Interviewer: What makes this site chemically awkward for a binder?

Designer: It mixes two demands. The target, a PASTA domain-containing protein from Nakamurella, offers a greasy strand surface rich in valine and leucine, but arginines sit on one side and aspartates on several others. A binder has to bury nonpolar side chains in the middle and still answer charges of both signs around them. Here, structures and outcomes alike are computed: the effect of each sequence change is inferred from how a structure prediction model rates the interface, and nothing is measured.

Interviewer: Here are the sequences, with each antibody chain numbered sequentially from its own first residue.
Target: MSRTVVTVPDVVGAGYADARRVAVAAGLLVVGVAPDGTPVPDDSAGLVVEQDPLPGEALRAGDTLQLRVGRPPGGDREPRDPDPLTHTGHGVPTDPPAERTDPDDDPDLVPA
Starting antibody, heavy (H:) and light (L:) variable domains: VH: QVQLQQSGPELVRPGASVKMSCKASGYTFTSFAMHWVKQRPGQALEWIGMIDADIDLVTLNQKFRGKATLNVDKSSNTAYMQLSSLTSEDSAVYYCARGEPFLDYWGQGTTLTVSS VL: DIQMTQSPASLSASVGETVTITCRASENIGNFLTWYQQKQGKSPQLLVYNANYLAEGVPSRFSGSGSGTQFSLKINSLQPEDFGGYFCQHIHRVPLTFGGGTKLEVK

This is the structural model for those sequences.
Amino acid sequence: MSRTVVTVPDVVGAGYADARRVAVAAGLLVVGVAPDGTPVPDDSAGLVVEQDPLPGEALRAGDTLQLRVGRPPGGDREPRDPDPLTHTGHGVPTDPPAERTDPDDDPDLVPA
Amino acid sequence: QVQLQQSGPELVRPGASVKMSCKASGYTFTSFAMHWVKQRPGQALEWIGMIDADIDLVTLNQKFRGKATLNVDKSSNTAYMQLSSLTSEDSAVYYCARGEPFLDYWGQGTTLTVSS
Amino acid sequence: DIQMTQSPASLSASVGETVTITCRASENIGNFLTWYQQKQGKSPQLLVYNANYLAEGVPSRFSGSGSGTQFSLKINSLQPEDFGGYFCQHIHRVPLTFGGGTKLEVK
Repeated sequence: MSRTVVTVPDVVGAGYADARRVAVAAGLLVVGVAPDGTPVPDDSAGLVVEQDPLPGEALRAGDTLQLRVGRPPGGDREPRDPDPLTHTGHGVPTDPPAERTDPDDDPDLVPA
Repeated sequence: QVQLQQSGPELVRPGASVKMSCKASGYTFTSFAMHWVKQRPGQALEWIGMIDADIDLVTLNQKFRGKATLNVDKSSNTAYMQLSSLTSEDSAVYYCARGEPFLDYWGQGTTLTVSS
Repeated sequence: DIQMTQSPASLSASVGETVTITCRASENIGNFLTWYQQKQGKSPQLLVYNANYLAEGVPSRFSGSGSGTQFSLKINSLQPEDFGGYFCQHIHRVPLTFGGGTKLEVK
């Protein structure tokens, strides 16, 4: 039948495995790539550093979301929880505050 | 070592149904989707569909709606495909393949022969 | 559905030659194109993903190129083990359709 419109989830800064699961649950295909272009295993410990399309854009079920995956998080930085944007992720932060300055992780505040 | 072991060849009559299996090992079964592909001699490969092994989400090629049914059994790391209302057009080799969504590991194939 | 047109359907070449196989998509698929090799009587094997990245263990004489609607697989200095079937598949959106295939045969 016609494919359902899907709001692209907000997964930059989340662990790749969790980001992939949220995107797949929304009905999207996921392609994960490392910075050197190699494939990222679906159970990778790395963090999502970029996504295409951007959060909140529209796709249809069965369309592909590409995730760029960086190195695993540093010792004192937790991955954020991915936000499916179905009922919004407002009000209850589960991620560390805005001082995410790990060189391998860009600050999450920029994408919004 | 990632392995996908498919069930043996099937010889069936028209109008019957068949259920074939794909047992996975060497990786976390619930972390990947399982895809199914049809190969008839002299014809292009056809993507049948996929099932996400964690949430049982099935995405089917519209051409196979009503023909193919996909399931998984997480406890045995096994994916299943049932084909119904078989005709000679269903005679083919059927592959399972692990997807990301490019198909990085393939089973050995199950040959289905539908004969009167 | 996205149509994948692969050419040539059949190709004869000698060991040491360089060959090129092409796929054309009926619409823009970005770089979401995959190449597989299938030797006679065997399961397919991944060669190239995302148009131009070699899968693990694939020799560097293979290369993929292209984006949008036009894609190529090039095999430099053919080896005896390179003869067999080749086909492309897009992963842009479901259904994930395949090209018609190319049979590469020894001359």

Designer: In the starting model, H:Met50, H:Pro101, L:Val94 and L:Leu96 pack on target Leu29. H:Ile55 sits on target Ala25, and H:Asp54 forms a salt bridge with target Arg21. L:Phe32 covers target Val31 and Thr64, while L:Tyr49 and L:Tyr53 line the loop from target Gly37 to Pro39. That is the first baseline.

Interviewer: Start in CDR-L3, with L:histidine 92 to leucine. Would you classify its effect on predicted affinity as enhancing, neutral or detrimental?

Designer: Detrimental, by the prediction, so the baseline stays. L:His92 holds target Thr64 through backbone hydrogen bonds, one of them backbone to backbone. The model finds no reliable placement for the leucine. The edit trades a polar side chain for a greasy one, but the contacts don't show why that costs anything.

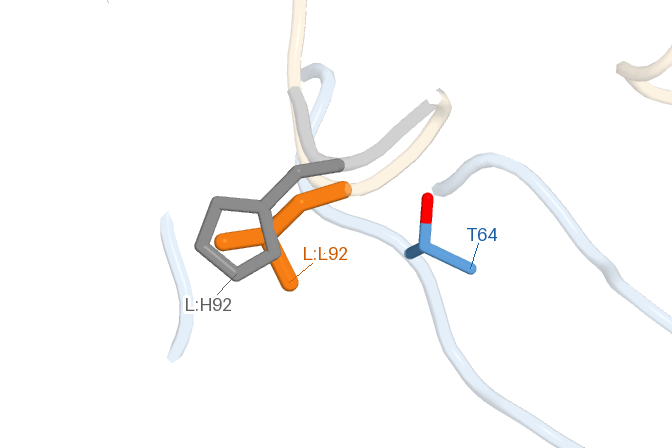
Close-up of L:histidine 92 to leucine, with the old side chain gray, the new one orange and target Thr64 blue. These views use one predicted model apiece and draw its polar contacts as dashes; the text goes by what most predictions agree on, which may be fewer bonds.

Interviewer: Next is CDR-H1, H:threonine 30 to glutamate. Is it expected to increase affinity for the target?

Designer: No; no real change is expected, and the baseline stands. H:Thr30 only grazes target Arg20, and H:Glu30 makes no lasting contact at all. An acid near an arginine could in principle pair with it, but no such pair appears in the model.

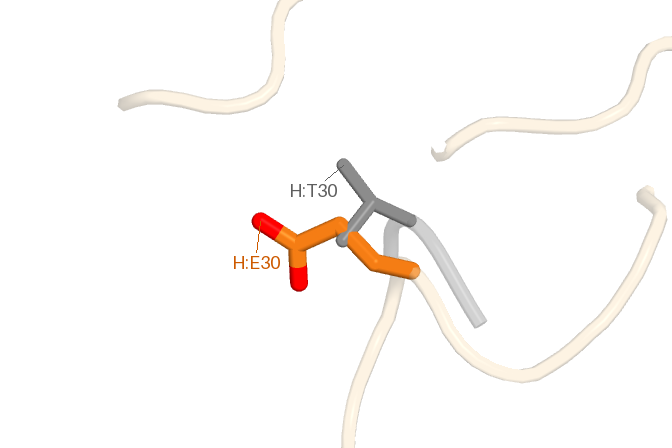
Close-up of H:threonine 30 to glutamate, with no target residue near enough to be drawn.

Interviewer: Now CDR-L1, L:glycine 30 to arginine. Does it likely improve, impair or maintain binding?

Designer: It likely improves it, and this mutant becomes the baseline. L:Gly30 has no side chain and no steady contact with the target. L:Arg30 forms a salt bridge with target Asp52, and the modelled pose shifts. The likely reason is the new pairing of opposite charges.

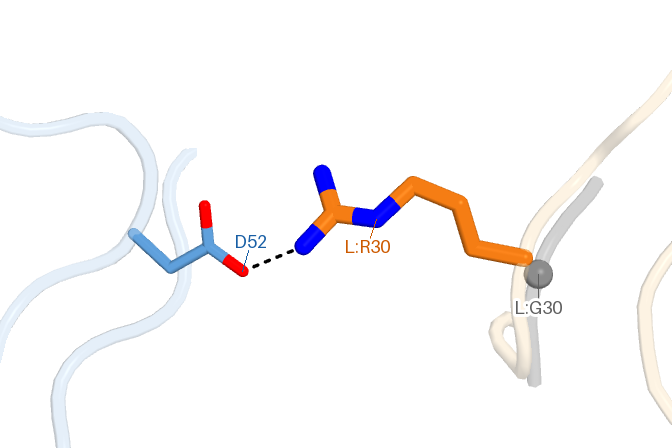
Close-up of L:glycine 30 to arginine, with target Asp52 drawn.

Interviewer: Same position, different chemistry: L:arginine 30 to valine. Enhancing, neutral or detrimental?

Designer: Strongly detrimental in the prediction, so the arginine stays. Valine carries no charge to pair with target Asp52, and it touches nothing steadily. The pose moves too: H:Asp52 loses its salt bridge with target Arg20, H:Phe102 leaves Pro39 and L:Val94 leaves Leu29. L:Tyr53 gains packing on target Pro39, which doesn't appear to compensate.

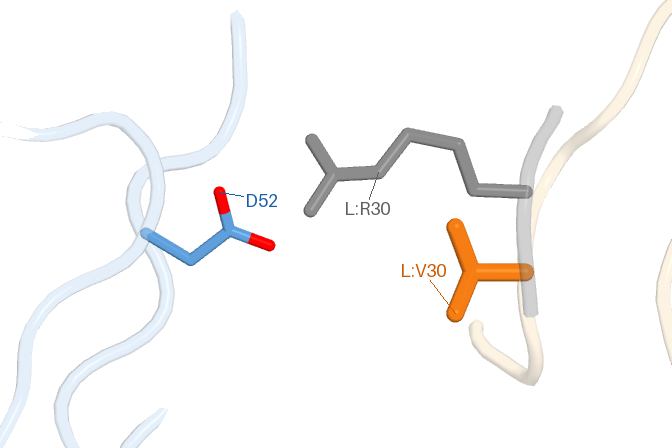
Close-up of L:arginine 30 to valine, with target Asp52 drawn.

Interviewer: Two edits together: H:serine 31 to valine in CDR-H1 and L:tyrosine 53 to arginine in CDR-L2. Is an increase in affinity expected?

Designer: No; a large decrease is expected, and the baseline is unchanged. Beforehand, H:Ser31 rests against target Asp42, and L:Tyr53 lies on target Asp36 and Gly37. Neither new side chain is placed with confidence, so the model can't say which edit does the harm, or how.

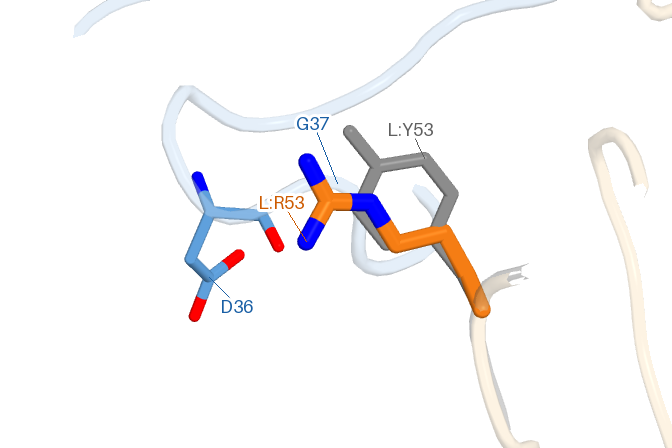
Close-up of L:tyrosine 53 to arginine, the mutant laid onto the earlier pose, with target Asp36 and Gly37 drawn.

Interviewer: Another pair: H:arginine 98 to leucine in CDR-H3 and L:phenylalanine 32 to tryptophan in CDR-L1. Improves, impairs or maintains?

Designer: Likely impairs, and by a wide margin; the baseline holds. H:Arg98 has no steady target contact to lose, whereas L:Phe32 packs on target Thr64 and Gln66. Tryptophan is aromatic too, but larger, so crowding is possible. With neither replacement confidently placed, that remains a guess, and the two edits can't be separated.

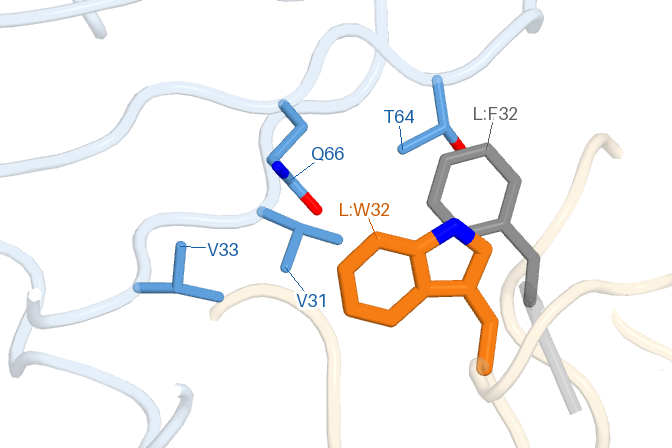
Close-up of L:phenylalanine 32 to tryptophan, with target Val31, Val33, Thr64 and Gln66 drawn.

Interviewer: Three at once: H:threonine 28 to leucine in CDR-H1, H:arginine 98 to isoleucine in CDR-H3, and L:asparagine 50 to serine in CDR-L2. How would you classify the combination?

Designer: Detrimental, and heavily so in the prediction, so none is kept. H:Thr28 gives up a backbone hydrogen bond to target Asp42, and L:Asn50 loses light touches on target Val31, Val33 and Gln66. H:Arg98 has no steady contact before or after. As the pose shifts, H:Pro101 also comes off target Val31. The losses fit the result, but no single edit can be blamed.

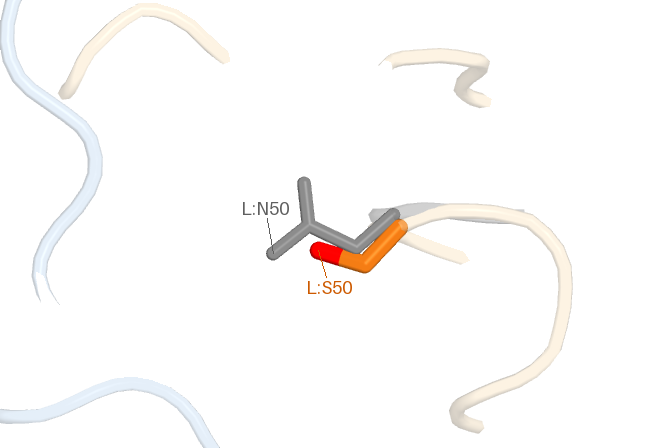
Close-up of L:asparagine 50 to serine, the old binder laid onto the new pose, with no target residue near enough to be drawn.

Interviewer: Another trio: H:threonine 28 to histidine in CDR-H1, L:asparagine 31 to aspartate in CDR-L1, and L:tyrosine 53 to arginine in CDR-L2. Is this expected to raise affinity?

Designer: No; a steep decrease is expected, and the baseline remains. What is at stake is the backbone hydrogen bond from H:Thr28 to target Asp42, a faint touch of L:Asn31 on Gln66, and the packing of L:Tyr53 on Asp36 and Gly37. None of the three new side chains has a trustworthy position, so the contacts leave the cause open.

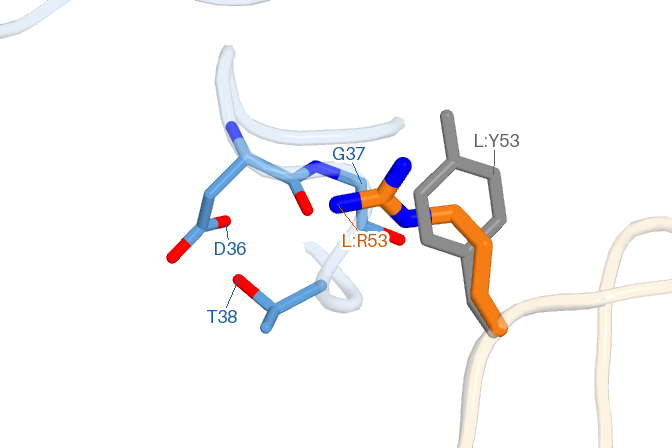
Close-up of L:tyrosine 53 to arginine, the mutant laid onto the earlier pose, with target Asp36, Gly37 and Thr38 drawn.

Interviewer: Consider H:aspartate 52 to asparagine in CDR-H2, H:arginine 98 to glycine in CDR-H3, and L:arginine 93 to tyrosine in CDR-L3. Your estimate?

Designer: The combination likely impairs binding severely, and the baseline stays. H:Asn52 trades a salt bridge with target Arg20 and packing on Val24 for a side-chain hydrogen bond to the backbone of Val24. L:Tyr93 still packs on target Asp63 and no longer puts a positive charge near Arg3. H:98 has no steady contact either way.

Elsewhere, the shifted pose loses the salt bridges of H:Asp54 with target Arg21 and H:Glu100 with Arg20, and H:Phe102 leaves Pro39. There are small gains at H:Pro101, L:Asn50 and L:Tyr53. Losing several charge pairs together may explain the drop, though not which edit starts it.

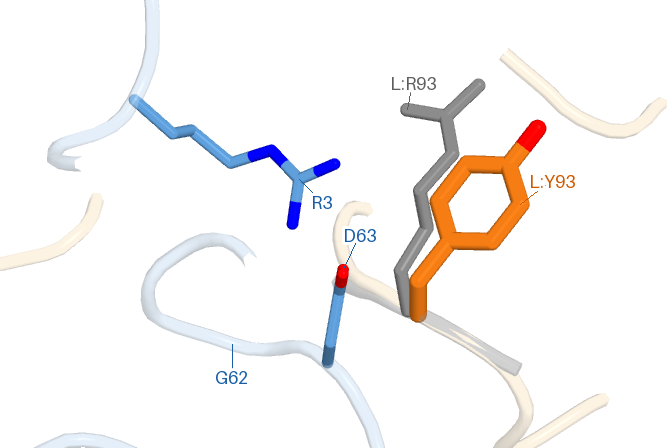
Close-up of L:arginine 93 to tyrosine, with target Arg3, Gly62 and Asp63 drawn.

Interviewer: A single edit in CDR-H2: H:isoleucine 55 to leucine. Enhancing, neutral or detrimental?

Designer: Enhancing, by the prediction, and it becomes the baseline. H:Ile55 packs only on target Ala25, while H:Leu55 packs on Arg21, Val24 and Ala25. The two side chains are equally greasy but differently branched, and the leucine seems to suit this helix surface better. The pose shifts, with H:Gln62 gaining target Met1 and H:Pro101 losing Leu29.

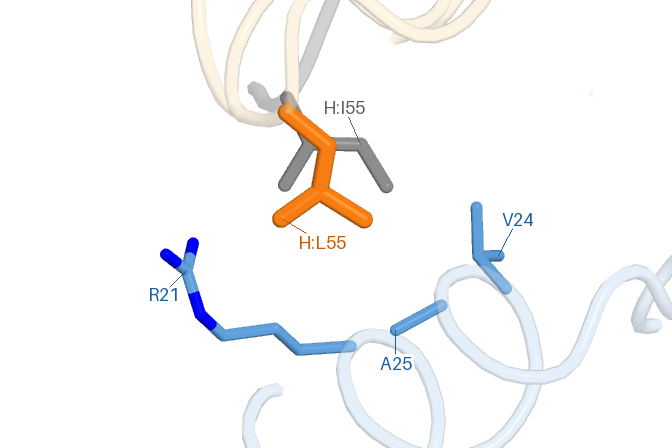
Close-up of H:isoleucine 55 to leucine, with target Arg21, Val24 and Ala25 drawn.

Interviewer: Back to CDR-L2 with L:tyrosine 53 to asparagine. Is an increase expected?

Designer: No; roughly no change is expected, and the tyrosine stays in the baseline. L:Tyr53 now packs on target Gly37, Thr38 and Pro39, whereas L:Asn53 merely brushes Gly37. The pose shifts, and H:Arg98 picks up a salt bridge with target Asp42. That new charge pair may offset the lost aromatic packing.

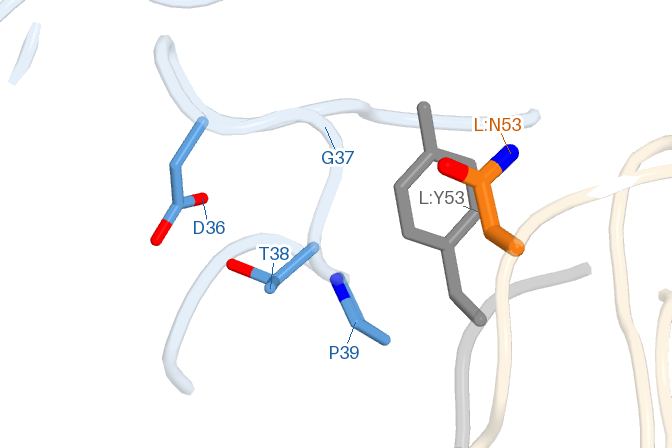
Close-up of L:tyrosine 53 to asparagine, with target Asp36, Gly37, Thr38 and Pro39 drawn.

Interviewer: Now L:tyrosine 53 to arginine again, this time with L:isoleucine 91 to lysine in CDR-L3. Improves, impairs or maintains?

Designer: Likely impairs, by a large amount, so the baseline stays. L:Arg53 keeps target Gly37 and adds a side-chain hydrogen bond to the backbone of Asp36, but loses Thr38 and Pro39. L:Lys91 keeps the backbone hydrogen bond to target Thr64. Those modest changes don't account for so big a drop, and the pair can't be untangled.

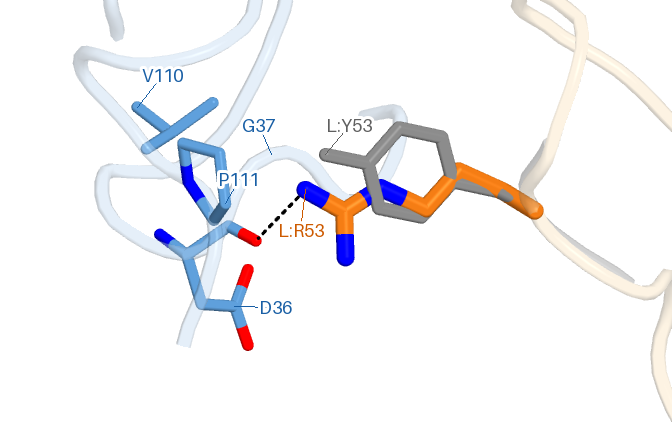
Close-up of L:tyrosine 53 to arginine, the old binder laid onto the new pose, with target Asp36, Gly37, Val110 and Pro111 drawn.

Interviewer: Return to CDR-H2 with H:leucine 55 to tyrosine. What is the predicted effect?

Designer: Detrimental, and strongly; leucine remains. H:Tyr55 keeps target Ala25 but loses Arg21 and Val24. Nearby, H:Leu57 comes off Val24 and H:Glu100 loses its salt bridge with Arg20. Tyrosine is bulkier and more polar, so it probably fits poorly where a compact greasy side chain sits well.

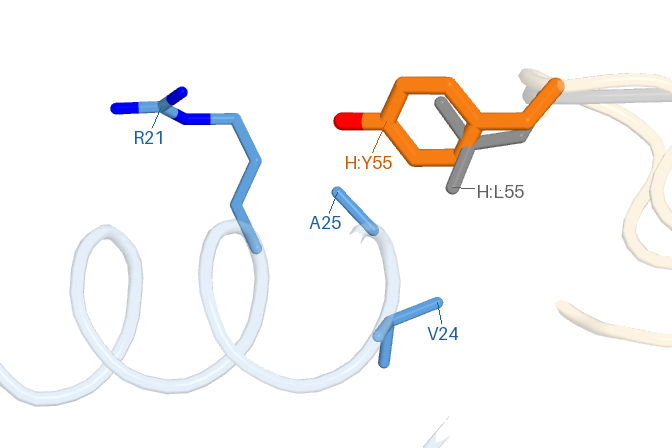
Close-up of H:leucine 55 to tyrosine, the old binder laid onto the new pose, with target Arg21, Val24 and Ala25 drawn.

Interviewer: In CDR-L3, L:valine 94 to proline. Is it expected to increase affinity?

Designer: No; a sharp decrease is expected, and the baseline is unchanged. L:Pro94 still packs on target Leu29 and Gly62, but the backbone-to-backbone hydrogen bond with Gly62 is gone. Proline's backbone has less capacity for hydrogen bonding, which is the likely reason. H:Gln62 also loses target Met1 and L:Arg93 loses Asp63, while L:Tyr49 gains a side-chain hydrogen bond to the backbone of Gly37.

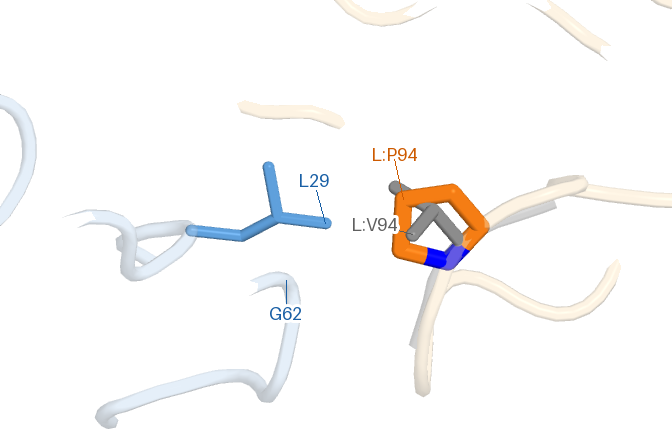
Close-up of L:valine 94 to proline, with target Leu29 and Gly62 drawn.

Interviewer: A pair: H:aspartate 52 to phenylalanine in CDR-H2 and L:histidine 92 to lysine in CDR-L3. Your estimate?

Designer: Likely improves, and both edits enter the baseline. H:Phe52 gives up the salt bridge with target Arg20 but keeps packing on Val24, and L:Lys92 keeps both backbone hydrogen bonds to Thr64. H:Arg98 gains a salt bridge with target Asp42 and H:Pro101 regains Leu29, while H:Gln62 loses Met1. An aromatic ring beside valine is reasonable chemistry, but the gain belongs to the pair.

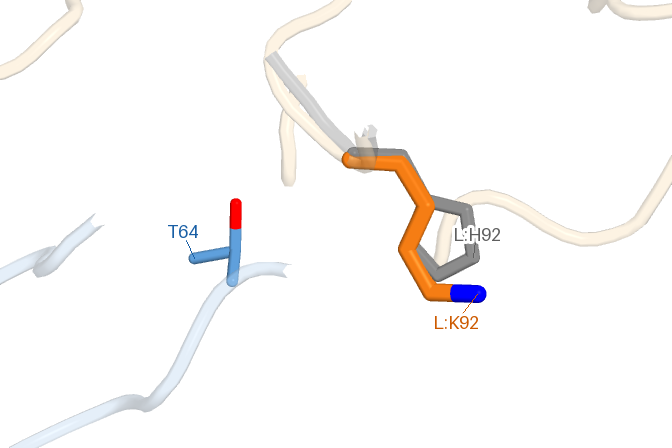
Close-up of L:histidine 92 to lysine, the old binder laid onto the new pose, with target Thr64 drawn.

Interviewer: Next, L:proline 95 to isoleucine, also in CDR-L3. Enhancing, neutral or detrimental?

Designer: Detrimental by a wide margin in the prediction, so proline stays. Neither residue touches the target steadily. The damage shows up next door, where H:Met50 and L:Leu96 both lose their packing on target Leu29. Proline is the more rigid residue, so it may help hold the loop in shape.

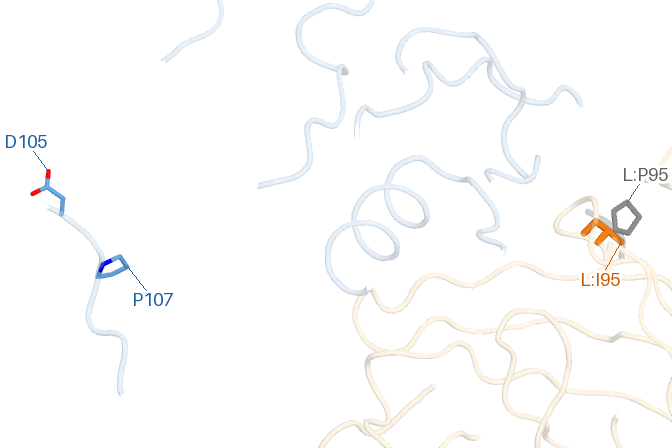
Close-up of L:proline 95 to isoleucine, with target Asp105 and Pro107 drawn.

Interviewer: Three more: H:phenylalanine 32 to histidine in CDR-H1, H:glutamate 100 to glutamine in CDR-H3, and L:tyrosine 53 to phenylalanine in CDR-L2. Is an increase expected?

Designer: No; about the same affinity is expected, and the baseline stands. H:His32 keeps its packing on target Asp42 and adds a hydrogen bond to it. H:Gln100 loses the glutamate's salt bridge with Arg20 and hydrogen bond to Tyr16, leaving only glancing contacts. L:Phe53 keeps Gly37 and Thr38 and adds Pro39. Gains and losses may cancel, but the trio hides each edit's share.

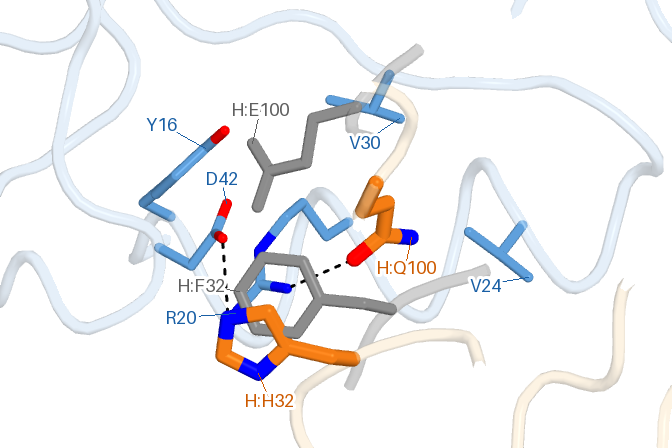
Close-up of H:glutamate 100 to glutamine and H:phenylalanine 32 to histidine, with target Tyr16, Arg20, Val24, Val30 and Asp42 drawn.

Interviewer: And H:glutamate 100 to aspartate with H:proline 101 to valine, both in CDR-H3, plus L:arginine 93 to serine in CDR-L3?

Designer: Likely improves, so all three become part of the baseline. H:Asp100 keeps the salt bridge with target Arg20 and adds a backbone hydrogen bond to Asp42, despite sitting near that like charge. H:Val101 still packs on Leu29 and Val31. L:Ser93 still packs on Asp63 and removes a positive charge from near Arg3.

With the shifted pose, H:Phe32 gains target Asp43, H:Phe102 gains Val31 and L:Tyr53 gains Pro39. H:Arg98 loses its salt bridge with Asp42, and L:Tyr49 loses Thr38. Keeping the acid's charge pair fits the result, but the credit is shared.

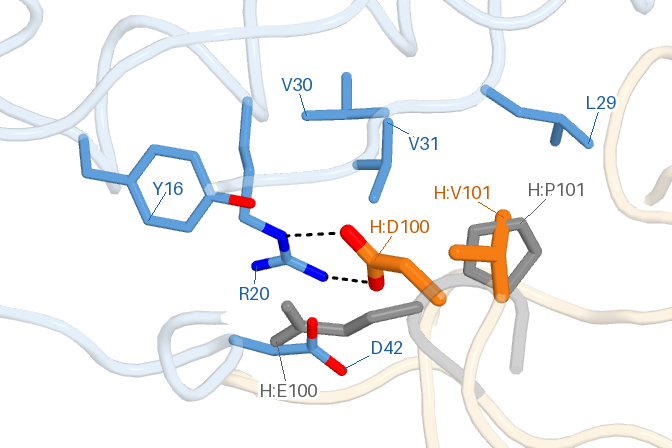
Close-up of H:glutamate 100 to aspartate and H:proline 101 to valine, with target Tyr16, Arg20, Leu29, Val30, Val31 and Asp42 drawn.

Interviewer: That was the last mutant. Which design stands as the overall best?

Designer: The one just described, predicted to be far better than the start, with a confidently modelled interface. Whether it really binds is unknown.
Best design, heavy and light variable domains: VH: QVQLQQSGPELVRPGASVKMSCKASGYTFTSFAMHWVKQRPGQALEWIGMIFADLDLVTLNQKFRGKATLNVDKSSNTAYMQLSSLTSEDSAVYYCARGDVFLDYWGQGTTLTVSS VL: DIQMTQSPASLSASVGETVTITCRASENIRNFLTWYQQKQGKSPQLLVYNANYLAEGVPSRFSGSGSGTQFSLKINSLQPEDFGGYFCQHIKSVPLTFGGGTKLEVK

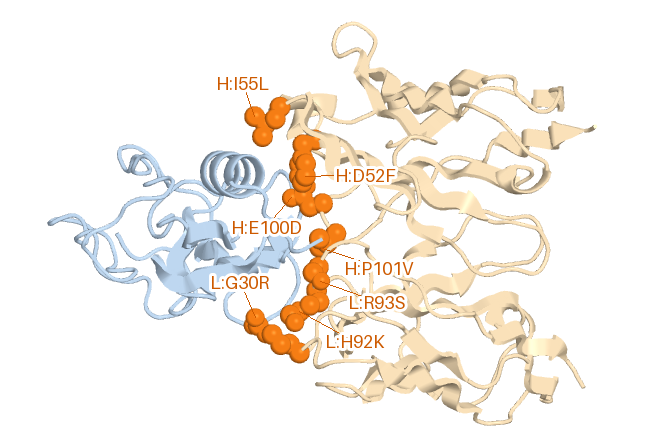
The whole final complex, with the target pale blue, the binder pale orange and the side chains that differ from the start shown as orange spheres.

Interviewer: So what does this target want from a binder?

Designer: The predictions favor a greasy center with well-matched charges at its rim. The clearest lessons come from single edits. H:55 wants leucine, ahead of isoleucine and well ahead of tyrosine, against target Arg21, Val24 and Ala25. L:30 wants arginine to pair with target Asp52; glycine and valine both do worse.

In CDR-L3, keep L:Val94 rather than proline, for its backbone bond to target Gly62, and keep L:Pro95 even though it touches nothing. At L:92, leucine alone is unfavorable. Lysine is acceptable in a winning pair, so a polar residue looks safer there.

Other lessons carry more doubt. Phenylalanine at H:52, and aspartate at H:100 with valine at H:101 and serine at L:93, appear only in winning combinations. An acid at H:100 can pair with target Arg20, though glutamine is tolerated within a neutral trio. L:53 accepts asparagine, and phenylalanine within that same trio, but arginine there appears only in mutants that fall far behind, always with other edits. Replacing H:Arg98, H:Thr28 or L:Phe32 also occurs only in losing combinations, so caution is sensible but the blame is unproven.

What to avoid, then, is bulk at H:55, a lost charge partner at L:30, and disruption of the CDR-L3 backbone. A residue with no target contact of its own can still matter to the predicted interface.